The site on this Bradyrhizobium response regulator is a patch of methionines and other nonpolar side chains with acidic residues close by. A binder has to cover the greasy surface without stranding those charges away from water or a polar partner.

Target sequence: MTLSIFLVEDEAVIRMMIADMVESLGHQIAAEAGDIDPALELARSAAFDFAIIDMNLHGLMSFPIADAIAARHIPFIFASGYDSARAADRHQKVLVLQKPFTIDRLQSAIHEAVQAQRN

Starting minibinder, 79 residues: PSLEEMTPEERREYLEVKEWATVAYSGYSDEELEAVDFSRIRRNFLRMSRREGVEDPEERGERLFEALKEGYREARRRR

Folding the sequences together gives this model.
């Protein structure tokens, strides 16, 4: 199944690396954002089936973006560079993938998040 | 160019891309590794560098593409 993925990552080279992994898995990048305000706009209005959201964008937490996506009932995962990073209580069950990650870990995380949403 | 010839920022970027590529490609099967489309990846790095408004986007894009290739080679060596 091909997913249309919304990707939020503030560092352009890392965003490119993740986008390449997504395409290698047979999915498509529907939208990309590197900052909170554009990401919020796209999270509310863009068409996508799944999202990968960096937990920290320019030193700010991305939880408002996650809130907007969750309100639309679209599955998503967080990506994080923090060993001790914690999602807000309202997102504690969302999978967090520590960067850098393998394509196998990304594939598994996408699969698990999609299955969890269906339950 | 060698790591010694790079500025500190260029070296940081190079090593970051190499590390990401090493980790990412370590999860690929032999068949997937054989199918990697380096021409597409190179074009993506060049396009990204042009969008960032750096002084020499062709040089930066090539440097980052070389970092990716070194990560690919490292991932293969670890198999």
């Amino acid at each position: 199944m091909t997913l249309s993925i919304f990707l939020v990552e503030d560092e352009a080279v890392i965003r490119m690396m993740i986008a390449d992994m997504v395409e290698s898995l047979g999915h498509q990048i529907a939208a990309e954002a590197g900052d909170i305000d554009p990401a919020l706009e796209l999270a509310r209005s863009a068409a996508f089936d799944f999202a990968i959201i960096d937990m920290n964008l320019h030193g700010l937490m991305s939880f408002p973006i996650a809130d907007a996506i969750a309100a639309r009932h679209i599955p998503f995962i967080f990506a994080s560079g923090y060993d001790s990073a914690r999602a807000a209580d309202r997102h504690q069950k969302v999978l967090v993938l520590q960067k850098p990650f393998t394509i196998d870990r990304l594939q598994s995380a996408i699969h698990e998040a999609v299955q969890a949403q269906r339950n | 160019p060698s790591l010694e010839e790079m500025t500190p920022e260029e070296r940081r970027e190079y090593l970051e891309v190499k590390e990401w590529a090493t980790v990412a490609y370590s999860g690929y099967s032999d068949e997937e590794l054989e199918a990697v489309d380096f021409s597409r990846i190179r074009r993506n790095f060049l396009r990204m560098s042009r969008r960032e408004g750096v002084e020499d986007p062709e040089e930066r894009g090539e440097r980052l593409f070389e970092a990716l290739k070194e990560g690919y080679r490292e991932a293969r060596r670890r198999r």

All structures and binding changes here were computed, and none was measured in the lab.

In the starting model, the binder's first helix lay against the target helix carrying Val13, Ile14, Met17 and Met21, and against the target loop at Lys99 to Phe101. The binder's third helix met the target around Met16, Asp20 and Glu23, and its fourth touched Met17. Each round made one substitution in the best design so far.

## Round 1: p.Trp20Glu

Binder Trp20, in the first helix, nestled among target Ile14, Met17, Ile18, Met21, Lys99, Pro100 and Phe101. With p.Trp20Glu introduced, what we saw was far looser predicted binding. The variant could not be placed on the target with confidence, probably because a small, charged side chain cannot replace an indole ring in a mostly nonpolar pocket.

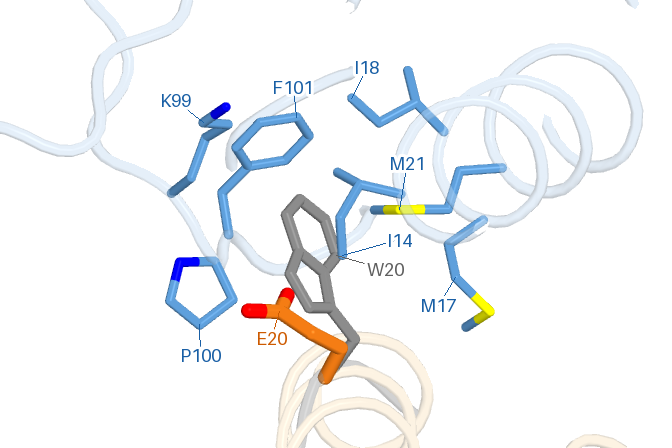
Binder p.Trp20Glu laid onto the earlier pose, with the old side chain gray, the new one orange, and target residues including Ile14, Met17 and Phe101 blue. Here and below, any dashes link polar atoms that lie close in one sampled model; the description keeps to bonds found in a majority of the models.

## Round 2: p.Val23Tyr

One helical turn along, binder Val23 rested against target Pro100 and Phe101. Introducing p.Val23Tyr lowered the predicted affinity. No reliable pose emerged, so I can only suggest that the ring was too bulky to sit against this loop.

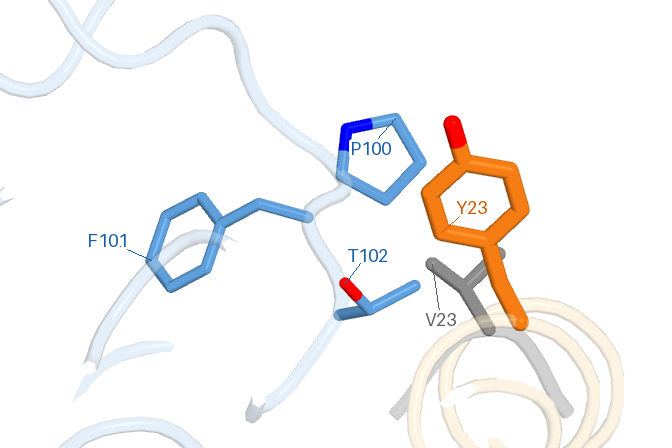
Binder p.Val23Tyr beside target Pro100, Phe101 and Thr102.

## Round 3: p.Tyr28Leu

Binder Tyr28, in the loop after the first helix, contacted target Ile103. When p.Tyr28Leu was tried, binding rose sharply, per the model.

Leu28 kept that contact, while binder Tyr25 also reached target Ile103 and binder Ala24 formed a backbone-to-backbone hydrogen bond with it. The smaller aliphatic side chain probably let the end of the helix settle closer. This became the best design so far.

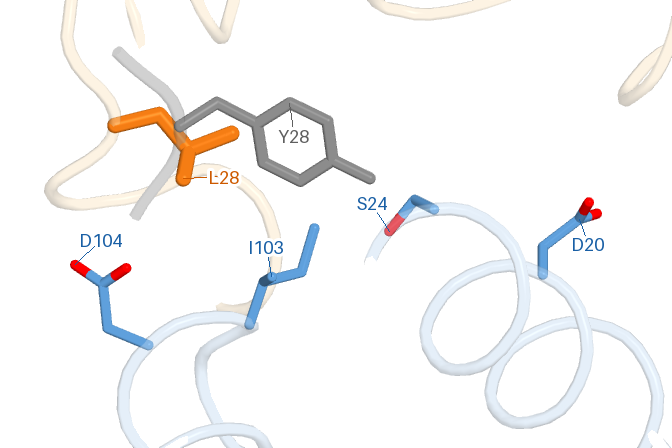
Binder p.Tyr28Leu with target Asp20, Ser24, Ile103 and Asp104.

## Round 4: p.Arg40Asn

Binder Arg40, in the third helix, formed salt bridges with target Asp20 and Glu23. Following p.Arg40Asn, the binder was predicted to hold the target about as tightly as before.

Asn40 had no stable partner. Among other shifts, binder Asn44 traded its contact with target Met16 for a hydrogen bond to Glu23. That may have compensated, or the salt bridges may have been worth little, as is common near solvent. Arg40 stayed.

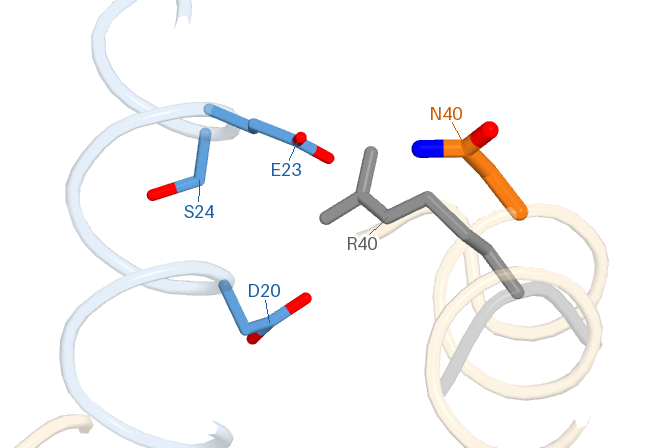
Binder p.Arg40Asn with target Asp20, Glu23 and Ser24.

## Round 5: p.Val23Glu

In the best design so far, binder Val23 touched target Thr102 as well as Pro100 and Phe101. Putting in p.Val23Glu gave looser modelled binding. Glutamate reached the same residues, so the likely cost was fitting a longer side chain, and partly desolvating its charge, against a largely nonpolar surface.

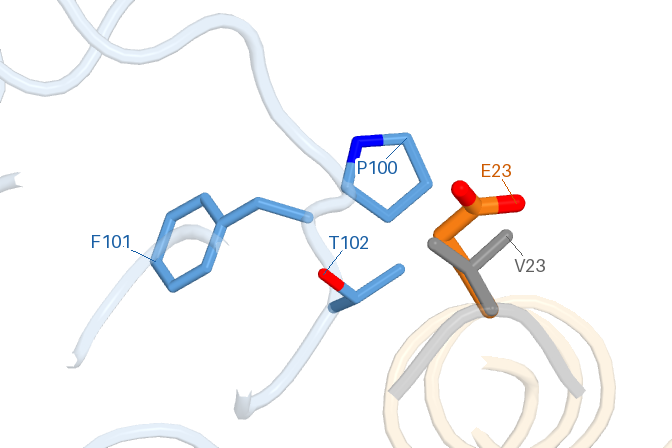
Binder p.Val23Glu beside target Pro100, Phe101 and Thr102.

## Round 6: p.Ser2Pro

Ser2, near the binder's amino terminus, had no lasting contact with the target. Introducing p.Ser2Pro kept the predicted affinity about level. Proline found no partner either, as one might expect away from the interface. Binder Met48 picked up a contact with target Met16, but the substitution was not carried forward.

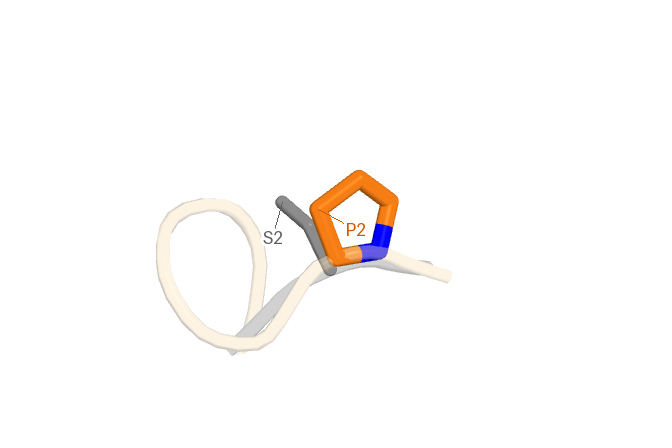
Binder p.Ser2Pro, with no target residue near enough to draw.

## Round 7: p.Ala24Glu

Binder Ala24, in the first helix, sat against target Met21 and made the backbone hydrogen bond to Ile103. On trying p.Ala24Glu, computed binding dropped steeply.

Glu24 touched target Ile103 and hydrogen-bonded to its backbone, but the Met21 contact and the original backbone pairing were gone. Binder Tyr25 and Leu28 also lost Ile103, and binder Val23 lost target Thr102. The larger side chain seems to have pried this region apart, and gains elsewhere, including a salt bridge from binder Arg47 to target Glu23, did not make up for it.

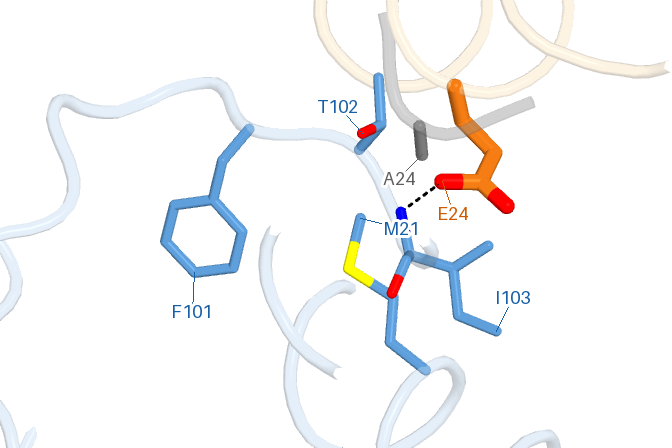
Binder p.Ala24Glu among target Met21, Phe101, Thr102 and Ile103.

## Round 8: p.Arg60Trp

Binder Arg60, in the fourth helix, only grazed target Val13. Following p.Arg60Trp, the binder was predicted to grip the target more tightly.

Trp60 lay against target Val13 and Met16. Binder Glu16 and Val17 gained contacts with Val13 as well, while binder Met48 let go of target Ala12 and Val13, and binder Asn44 moved from target Met16 to Glu23. The indole plausibly covered nonpolar surface that arginine had left open. Trp60 joined Leu28 in the best design so far.

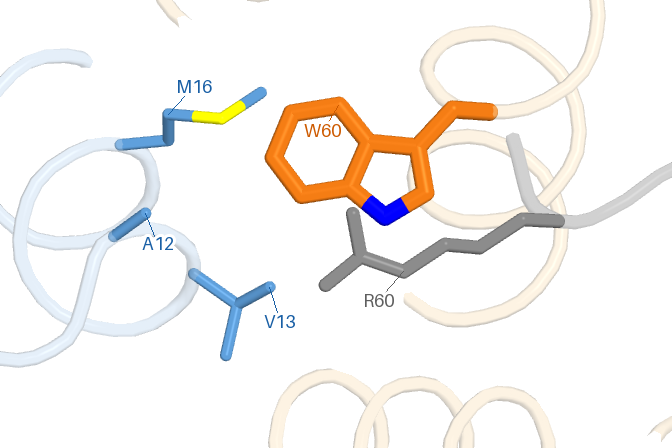
Binder p.Arg60Trp with target Ala12, Val13 and Met16.

## Round 9: p.Arg12Met

Binder Arg12, in the first helix, formed a salt bridge with target Glu11. With p.Arg12Met, what we saw was steady predicted binding. Methionine made no persistent contact, and binder Glu52 lost touch with target Ala12. The ion pair apparently contributed little on balance, and Arg12 was retained.

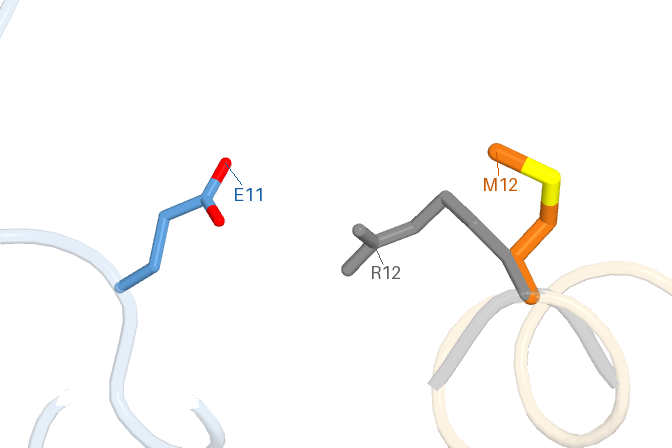
Binder p.Arg12Met near target Glu11.

## Round 10: p.Trp20Glu

With Leu28 and Trp60 in place, binder Trp20 still filled the pocket between the target helix and the loop around Pro100. Introducing p.Trp20Glu here greatly lowered the predicted affinity. This time there was a pose to inspect, and Glu20 reached only target Ile14 and Pro100. Leaving much of the pocket unfilled, with a charge at its mouth, is the likely explanation.

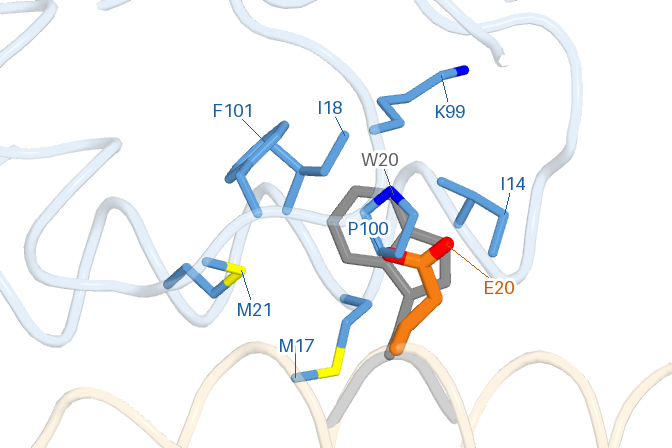
Binder p.Trp20Glu with target Ile14, Met17, Ile18, Met21 and Lys99 to Phe101.

## Round 11: p.Val23Leu

Binder Val23 still leaned on target Pro100, Phe101 and Thr102. When p.Val23Leu was tried, binding dropped, per the model.

Leucine kept those partners, and binder Val17 and Met48 even gained target Met17 and Ala19, respectively, so the contacts do not explain the loss. Since tyrosine, glutamate and leucine all extend farther than valine, I suspect this position suits a short side chain.

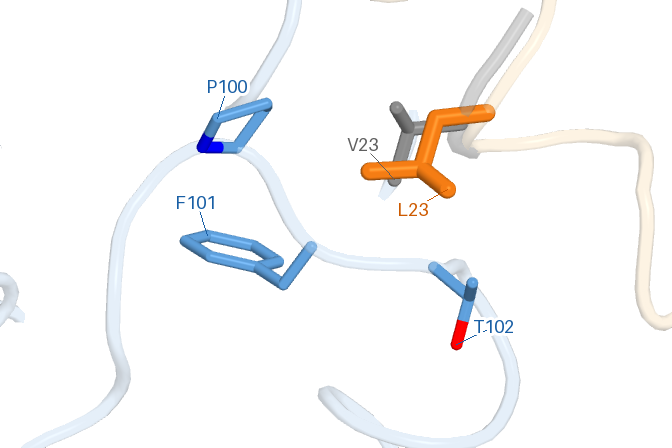
Binder p.Val23Leu beside target Pro100, Phe101 and Thr102.

## Round 12: p.Ala24Val

Binder Ala24 retained its contact with target Met21 and its backbone bond to Ile103. Following p.Ala24Val, the binder was expected to bind less tightly.

Val24 touched target Met21 and Ile103, but the hydrogen bond disappeared, and binder Tyr25 and Leu28 again came away from Ile103. Seeing this with an uncharged side chain suggests that bulk alone disturbs the fit, with glutamate's charge or length perhaps adding to its penalty.

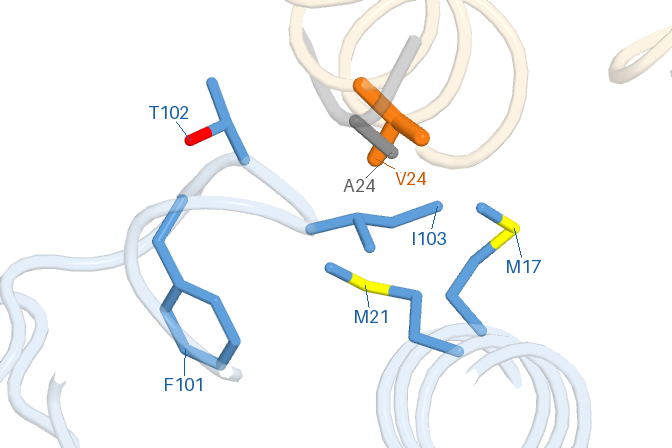
Binder p.Ala24Val among target Met17, Met21 and Phe101 to Ile103.

## Round 13: p.Tyr25Gln

Binder Tyr25, late in the first helix, lay against target Ile103. Putting in p.Tyr25Gln gave much looser computed binding. Glutamine scarcely brushed the isoleucine, and no other contact changed. A flexible, polar amide presumably could not cover it as the broad aromatic ring had.

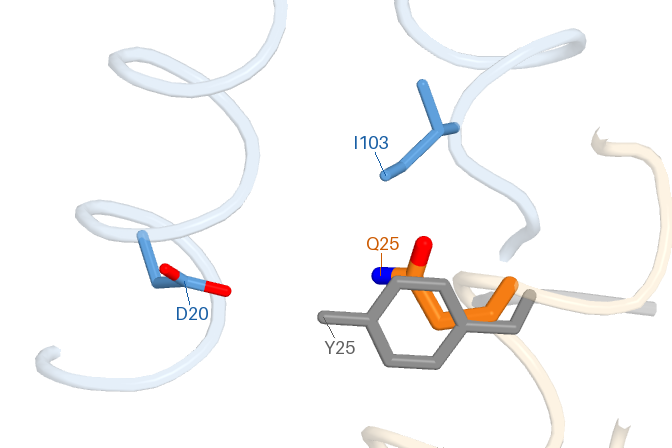
Binder p.Tyr25Gln with target Asp20 and Ile103.

## Round 14: p.Ser2Pro

Binder Ser2 still lacked a regular partner on the target. Introducing p.Ser2Pro into the design that now carried Trp60 left the modelled affinity about unchanged. Proline again stayed out of the interface, and serine was kept.

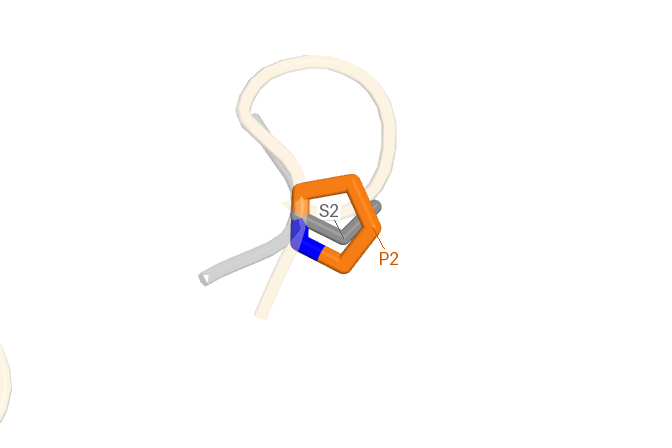
Binder p.Ser2Pro, too far from the target for any of its residues to appear.

## Round 15: p.Met48Leu

Binder Met48, in the third helix, touched target Met16. On trying p.Met48Leu, predicted binding fell.

Leu48 reached target Ala12 and Val13 as well as Met16, and binder Val17 and Asn44 gained target Met17 and Met16, respectively. However, binder Glu13, Glu16 and Val17 all lost target Val13. The branched leucine may have shifted the binder at the first helix's expense, so extra contacts at the substituted position can mislead.

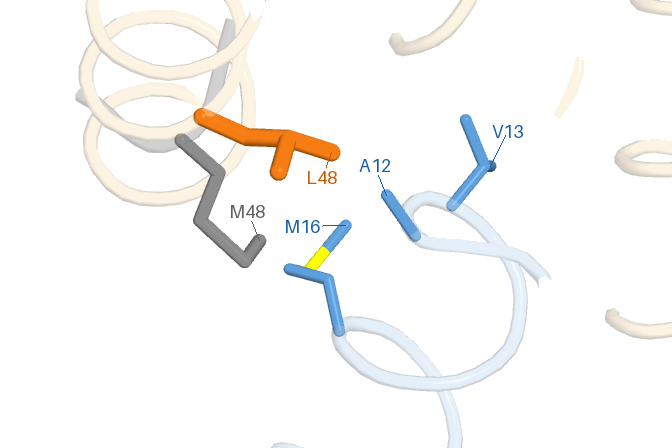
Binder p.Met48Leu with target Ala12, Val13 and Met16, the old binder laid onto the new pose.

## Round 16: p.Ile41His

Binder Ile41, in the third helix, rested on target Asp20. Following p.Ile41His, the binder was predicted to bind about as tightly as the best design so far. Histidine kept the contact and added a hydrogen bond to Asp20, which perhaps only repaid the cost of taking those polar groups out of water. Ile41 stayed.

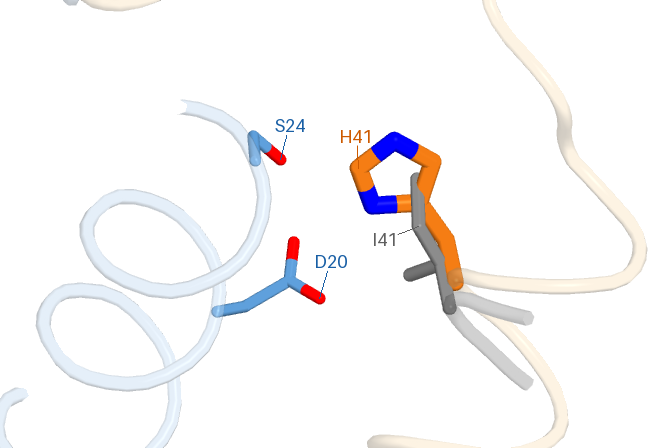
Binder p.Ile41His with target Asp20 and Ser24.

## What the predictions favored

The overall best design was p.Tyr28Leu + p.Arg60Trp, which had a confidently modelled interface and far better predicted binding than the start.

Final sequence: PSLEEMTPEERREYLEVKEWATVAYSGLSDEELEAVDFSRIRRNFLRMSRREGVEDPEEWGERLFEALKEGYREARRRR

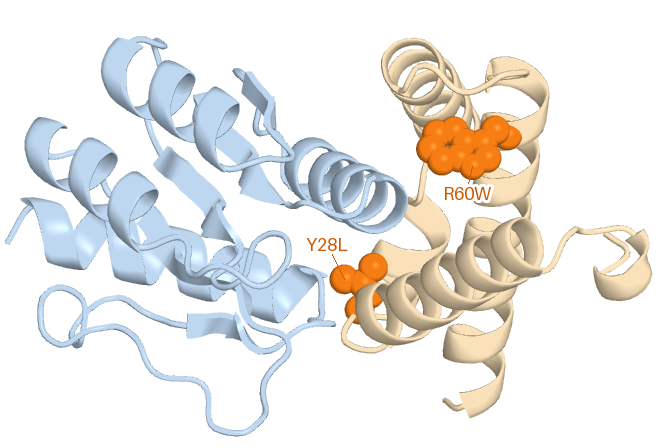
The final complex, with the target pale blue, the binder pale orange and the side chains changed by p.Tyr28Leu + p.Arg60Trp as orange spheres.

The predictions favored a binder anchored by well-fitted nonpolar side chains. Binder Trp20 filled the pocket between the target's helix and loop, and a second large aromatic, Trp60, covered target Val13 and Met16. Nearby, flexible methionine did better than leucine at binder position 48. Around target Ile103, the preferred binder residues were an aromatic Tyr25, an aliphatic Leu28 and a tiny Ala24, which appeared to let the backbones hydrogen-bond. Compact Val23 suited the target loop at Pro100.

Polar contacts at the rim seemed to matter less, since removing the salt bridges of binder Arg12 or Arg40, or adding a hydrogen bond at position 41, hardly moved predicted binding. The things to avoid in the binder were glutamate at positions 20, 23 and 24, extra bulk at 23 or 24, and trading the ring at 25 for a polar amide.